Q: The target is a bacterial cupin type-2 domain-containing protein, with this sequence: MATALLCAGAGCARDSVLERASLGTHAVAGGKAVTRVEVQRLTLPPGFKAGPHTHPGPVVCYVTEGRILFQVKGQPARYYTAGQTIFEPASTPIERFDNDSSSAPATFIATYLLGDQDTELLHRLQ

The starting nanobody, numbered sequentially along the chain, is: QVQLQESGGGLVQAGGSLRLSCTYSGQTNWIYGMGWFRQAPGKERETVATIIFYDGSTQYADAVKGRFTISRDNAKDTVYLEMNSLKPEDTAVYYCASFDFGSRPGKPSNWGQGTQVTVSS

The predicted pose of the binder on its target:
Amino acid sequence: MATALLCAGAGCARDSVLERASLGTHAVAGGKAVTRVEVQRLTLPPGFKAGPHTHPGPVVCYVTEGRILFQVKGQPARYYTAGQTIFEPASTPIERFDNDSSSAPATFIATYLLGDQDTELLHRLQ
Amino acid sequence: QVQLQESGGGLVQAGGSLRLSCTYSGQTNWIYGMGWFRQAPGKERETVATIIFYDGSTQYADAVKGRFTISRDNAKDTVYLEMNSLKPEDTAVYYCASFDFGSRPGKPSNWGQGTQVTVSS
């Protein structure tokens, strides 16, 4: 929570200033030669389970509606809701990317960072 | 794997009707839509019609608008192409294809073997 201390006694309210909030900073291990950015809006129906998969490049997902259960293999699962971002590292097994609601869809904006050789957006593991 | 099986092709006279069926099975949890494509001899394969599973939205090639209808029967894991007012230029091998979550939008991931439609004048 940021306090607008510079506005004390000046007649300006906190609501009148530009607000900025970080939604995350993520290292791209080993780098990625990005030549193309693909952006999609995806809506997962209730009960959708992506299953284990990888991406050839990093993916940033901004949740706009509902919630997503996200898990990198070997790490704890976490829920993400509207206004939060999910980072899927390149070449890293993703165990879960699920909408486990029984009734509500989940919507997010996926931004795929891709190189010249990347012809698929993800690869299913199994 | 996803398996796609077409049926319903055949020989029909111009002005006639035909219904193609495509049954999908296997690892279908990533399928978000299906489409029908066709390829006439010496021509590139072209999109005929697509359907998105979540909201039922459809798109059609200009050449078939008003004559062809794509639909889905969720209970039977089947997508149909109802073809009416058929013309000799509709003669082609028709392919069913699936669109999977991990593919680029509009780019098919799996293909059926195809079914021949021949429209005689």

A: All structures and outcomes here are computed predictions, and none has been tested experimentally.

Q: The first candidate changes the binder's N to Y at position 29 and R to Y at position 104. What happens?

A: Computed binding goes down. In the starting design, N29 in CDR1 hydrogen-bonds to the backbone of target K49. R104 in CDR3 forms a salt bridge with target E38 and rests against L121, though it lies near the similarly charged R36. With both tyrosines, the binder has no reliable predicted placement, and neither replacement can be blamed individually.

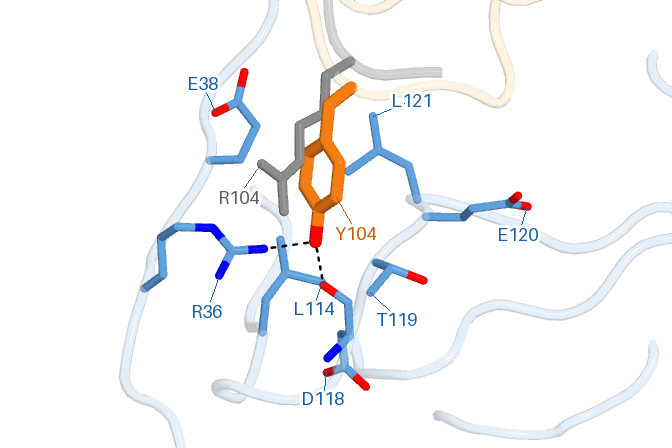
R to Y at position 104 near target R36, E38 and L121, with the old side chain gray, the new one orange and target residues blue. In every panel, a dashed line is a polar contact in that particular model; the description keeps to bonds found in a majority of the models.

Q: What about N to Q at position 29 with R to S at position 104?

A: This pair also lowers computed binding. Glutamine keeps the amide but holds it one carbon farther out, while serine gives up the charge that pairs with target E38. Either could matter, and the complex is too uncertain to show new contacts.

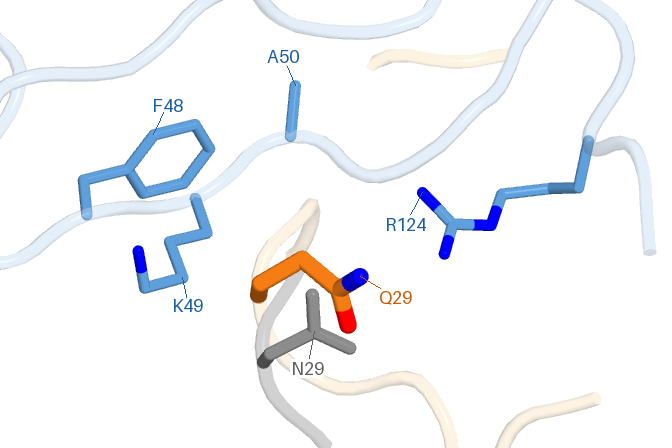
N to Q at position 29, near target F48, K49, A50 and R124.

Q: And N to K at position 29 with Y to N at position 54?

A: Computed binding falls. Lysine brings a positive charge near target K49 and R124, and in CDR2, asparagine removes the ring that lies against target T43. No dependable pose emerges to separate the effects, so the starting design remains the current lead.

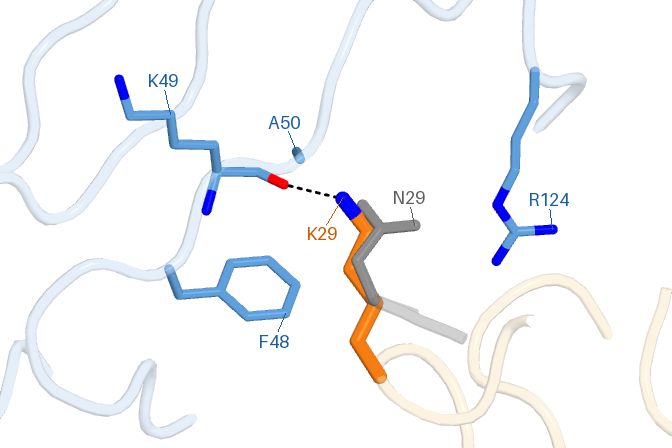
N to K at position 29, near target K49, A50 and R124.

Q: How does G to L at position 102 fare alone?

A: It takes computed binding down. The binder's G102, in CDR3, makes a backbone-to-backbone hydrogen bond with target L121. A branched side chain may be awkward to fit where two main chains come so close, but the leucine's position cannot be predicted with confidence.

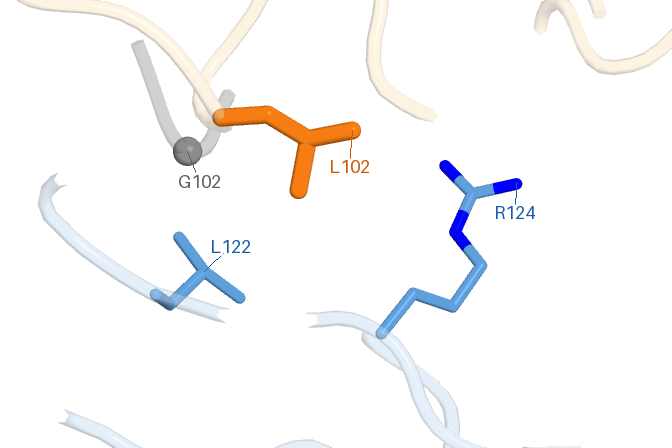
G to L at position 102, beside target L122 and R124.

Q: Suppose the replacements are W to F at position 30 and G to F at position 102?

A: Computed binding drops. W30 in CDR1 nestles against target F48, A50, L122 and R124 and hydrogen-bonds to the A50 backbone. This candidate shrinks that ring while adding bulk at position 102. Its placement is uncertain, and the cost could come from either site.

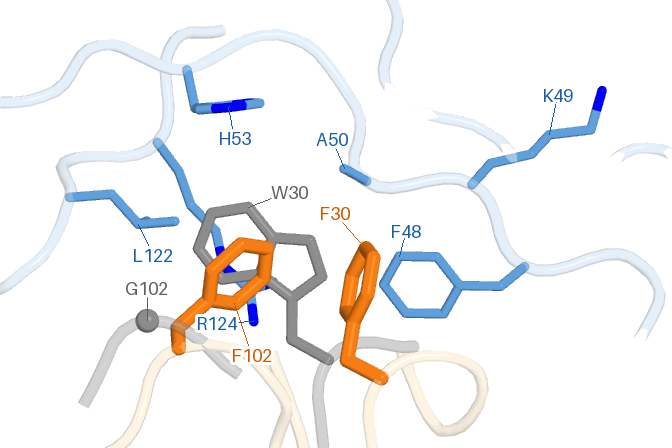
W to F at position 30 and G to F at position 102, with target F48, A50, L122 and R124.

Q: What does G to A at position 102 do?

A: Computed binding goes up, and this candidate becomes the current lead. A102 keeps the backbone hydrogen bond to target L121, while the binder's W30 stops packing against target A50. Those contacts don't explain the gain. One possibility is that a methyl group restrains the flexible loop while demanding little room.

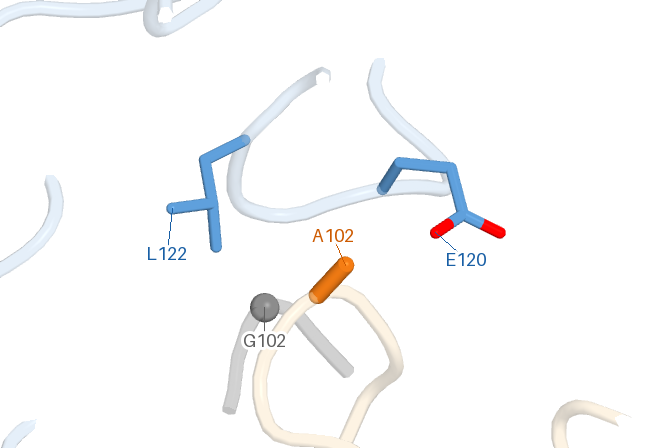
G to A at position 102, beside target E120 and L122.

Q: With A102 carried forward, what comes of W to F at position 30?

A: Computed binding goes down sharply. In the current lead, W30 lies against target H53, L122, H123 and R124 and still hydrogen-bonds to the A50 backbone. Phenylalanine offers less surface and lacks tryptophan's ring NH donor. No clear pose remains, which suggests that being aromatic is not enough here.

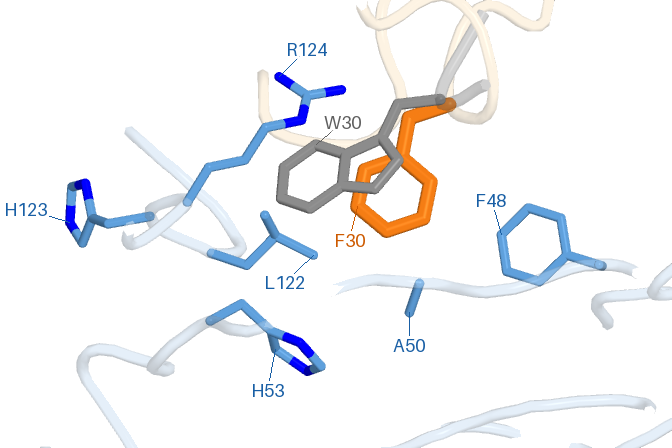
W to F at position 30, among target A50, H53, L122, H123 and R124.

Q: How about Y to D at position 54?

A: There is a large fall in computed binding. The binder's tyrosine leans on target T43, and aspartate substitutes a short, charged group that is costly to shield from water. That may be a poor fit for this spot, but the predicted structure is too doubtful to confirm it.

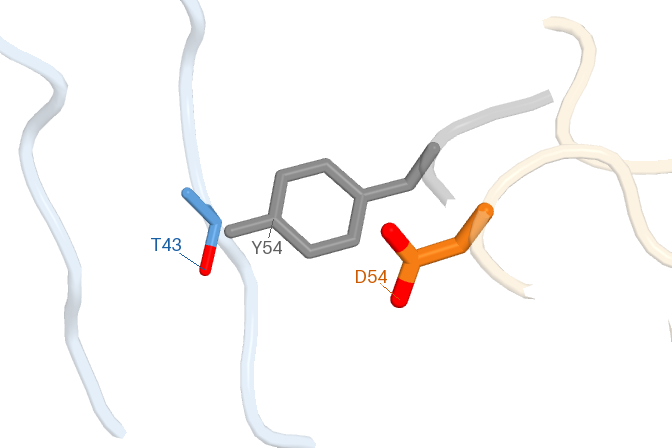
Y to D at position 54, beside target T43.

Q: And S to P at position 103?

A: Computed binding drops steeply. S103 in CDR3 only grazes target E120 and L121, so there is little direct contact to lose. Proline restricts the backbone and removes its NH, which might distort the loop beside A102's hydrogen bond. The binder no longer settles into a definite position.

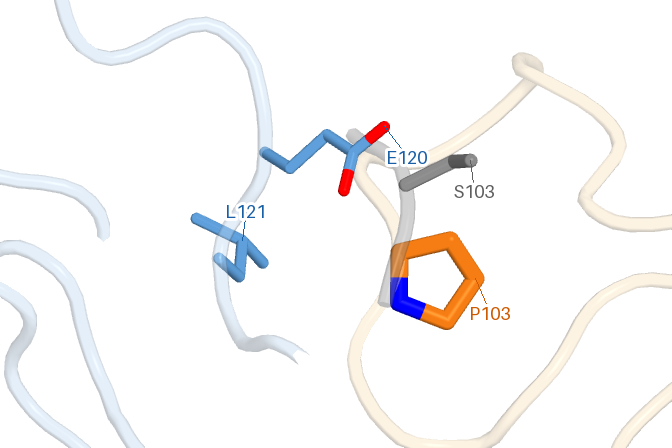
S to P at position 103, near target E120 and L121.

Q: What is the effect of N to Q at position 29 by itself?

A: It sends computed binding far down. In the current lead, N29 hydrogen-bonds to both the target's K49 backbone and its R124. With glutamine, there is no trustworthy pose. Since both side chains end in an amide, the likely issue is reach, with asparagine's length better suited to these two partners.

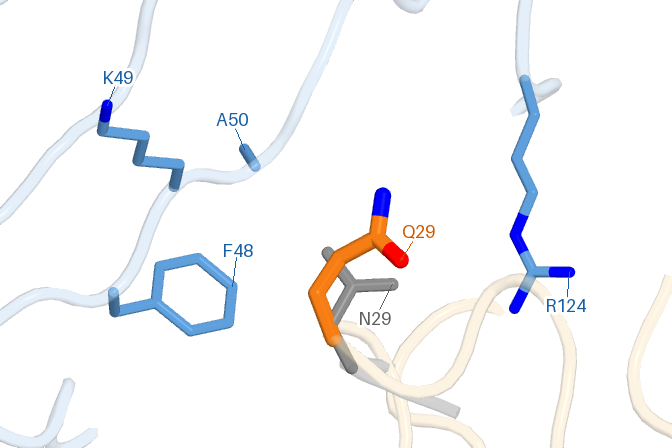
N to Q at position 29, with target K49, A50 and R124.

Q: How does S to Y at position 103 turn out?

A: Computed binding goes down. The tyrosine packs against target E120, which serine only brushes. The binder's W30 gains contact with target F48 and A50, and its D100 forms a salt bridge to target R124. However, W30 leaves H53, and binder Q27 and N29 lose their packing and hydrogen bond, respectively, with R124. The new contacts apparently don't make up for that rearrangement.

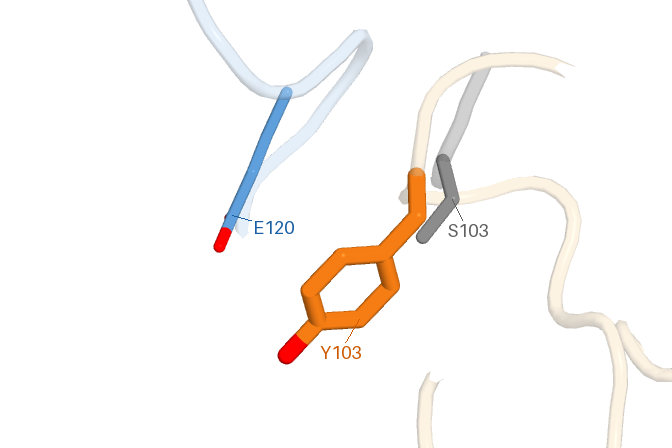
S to Y at position 103, beside target E120.

Q: What happens with Y to V at position 54 and F to I at position 101?

A: Computed binding rises substantially, making this the current lead. V54 has no consistent target contact, so the tyrosine's contact with T43 is dispensable in this combination. In CDR3, F101 rests on target L42 and F48, whereas I101 sits against L122. A branched aliphatic side chain may fit well beside that leucine, which W30 also touches, but the gain belongs to the pair.

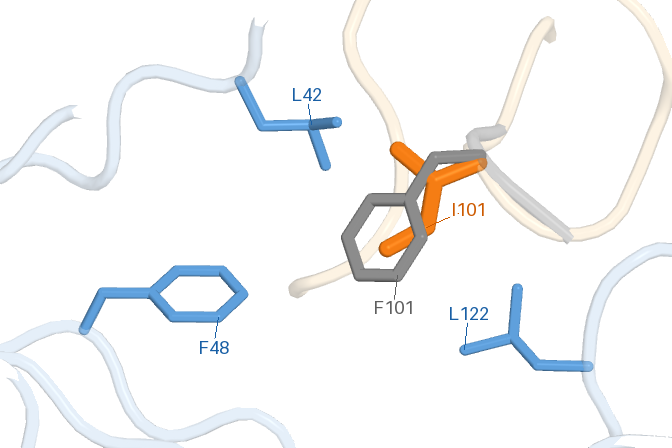
F to I at position 101, with target L42, F48 and L122.

Q: Keeping both of those, what does R to S at position 104 do?

A: Computed binding goes up, and S104 joins the current lead. Arginine forms a salt bridge with target E38 but also presses against the positive R36. Serine hydrogen-bonds to E38 instead, plausibly keeping the partner without the repulsion. The binder's P105 also gains packing on target Q40, while A102 loses it on L122. This hints that Q29 was the trouble in the earlier pairing with S104, although the background differs.

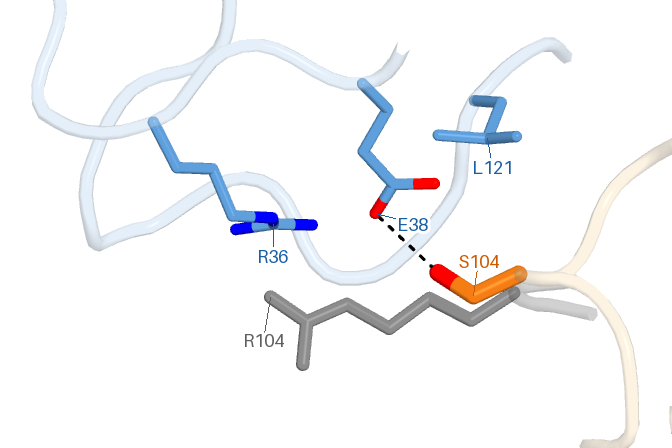
R to S at position 104, near target R36, E38 and L121.

Q: What about I to K at position 101?

A: Computed binding goes down by a wide margin. I101 makes a nonpolar contact with target L122, and lysine would bring a charge to that greasy patch. The mismatch is a plausible cause, though the prediction gives no firm placement to examine.

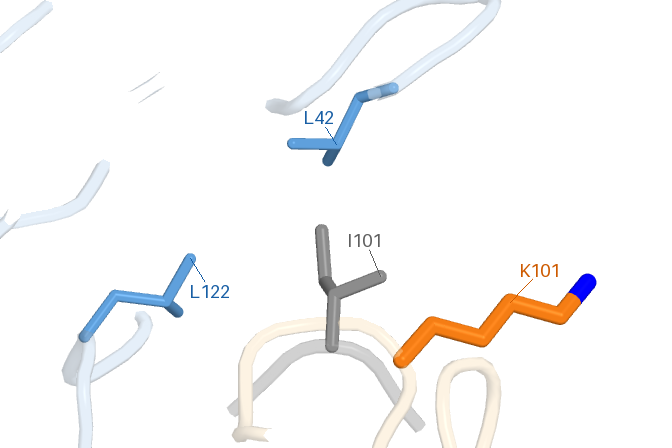
I to K at position 101, near target L42 and L122.

Q: And G to A at position 33?

A: Computed binding is essentially unchanged. Neither residue at this CDR1 position makes lasting contact with the target, so the methyl group seems tolerated without adding anything. The current lead keeps G33.

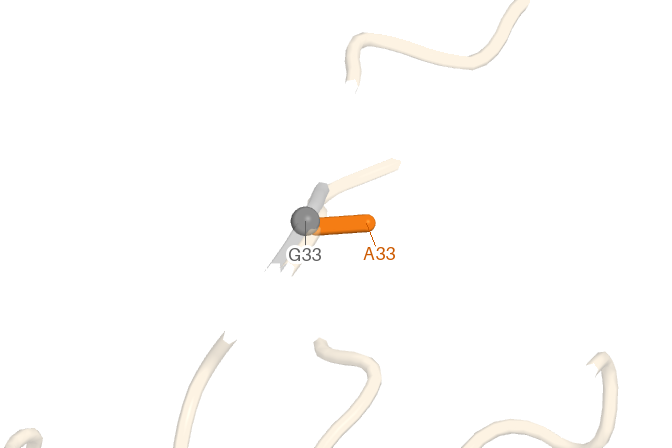
G to A at position 33, with no target residue close enough to be drawn.

Q: How do N to R at position 29 and A to N at position 102 fare together?

A: Computed binding falls a long way. R29 lies against target F48 and hydrogen-bonds to the backbones of K49 and A50, but lacks asparagine's bond to R124. N102 keeps the backbone bond to target L121 and adds packing on L122. Elsewhere, binder W30 gains contact with A50 and binder D100 forms a salt bridge to R124, while Q27 loses both its backbone hydrogen bond and its packing with R124. As with Y103, disrupting CDR1's hold on R124 may outweigh the additions, though neither replacement is isolated.

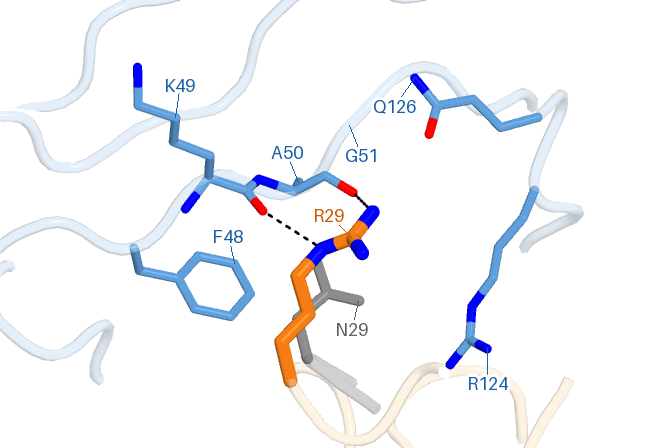
N to R at position 29, with target F48, K49, A50 and R124.

Q: Which design comes out best overall?

A: It is the candidate carrying V54, I101, A102 and S104. Its computed binding is far above the starting design's, and its interface is predicted with confidence. Its sequence is: QVQLQESGGGLVQAGGSLRLSCTYSGQTNWIYGMGWFRQAPGKERETVATIIFVDGSTQYADAVKGRFTISRDNAKDTVYLEMNSLKPEDTAVYYCASFDIASSPGKPSNWGQGTQVTVSS

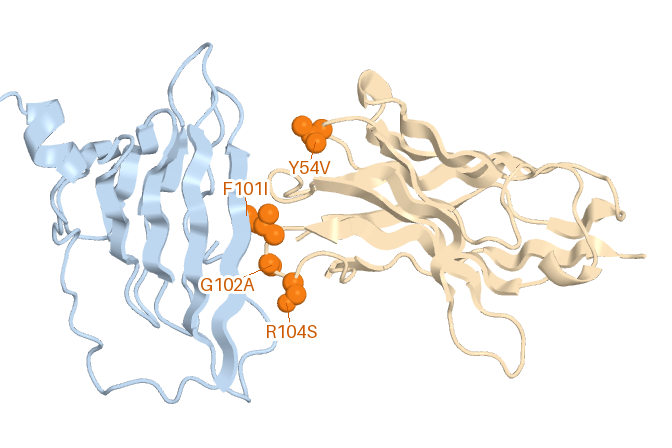
The whole final complex, with the target pale blue, the binder pale orange and side chains that differ from the start as orange spheres.

Q: What does this target want from a binder?

A: The predictions favor a CDR1 that holds the target's K49–A50 backbone and its L122–R124 stretch together. Binder Q27 engages R124, the short amide of N29 links K49 to R124, and the large ring of W30 covers H53 and L122 through R124 while hydrogen-bonding to A50.

In CDR3, they favor a nonpolar residue at 101 against target L122, a small alanine at 102 with its backbone bonded to L121, and serine at 103. A short, neutral hydrogen-bonding residue at 104 suits target E38 with R36 nearby, and binder P105 rests on Q40. Position 54 need not touch the target, at least with valine there alongside I101.

They argue against lengthening residue 29, shrinking W30, placing aspartate at 54 or lysine at 101, adding bulky side chains at 102, and using proline or tyrosine at 103. Extra contacts elsewhere bring no predicted benefit in the candidates where Q27 and N29 lose their hold on target R124.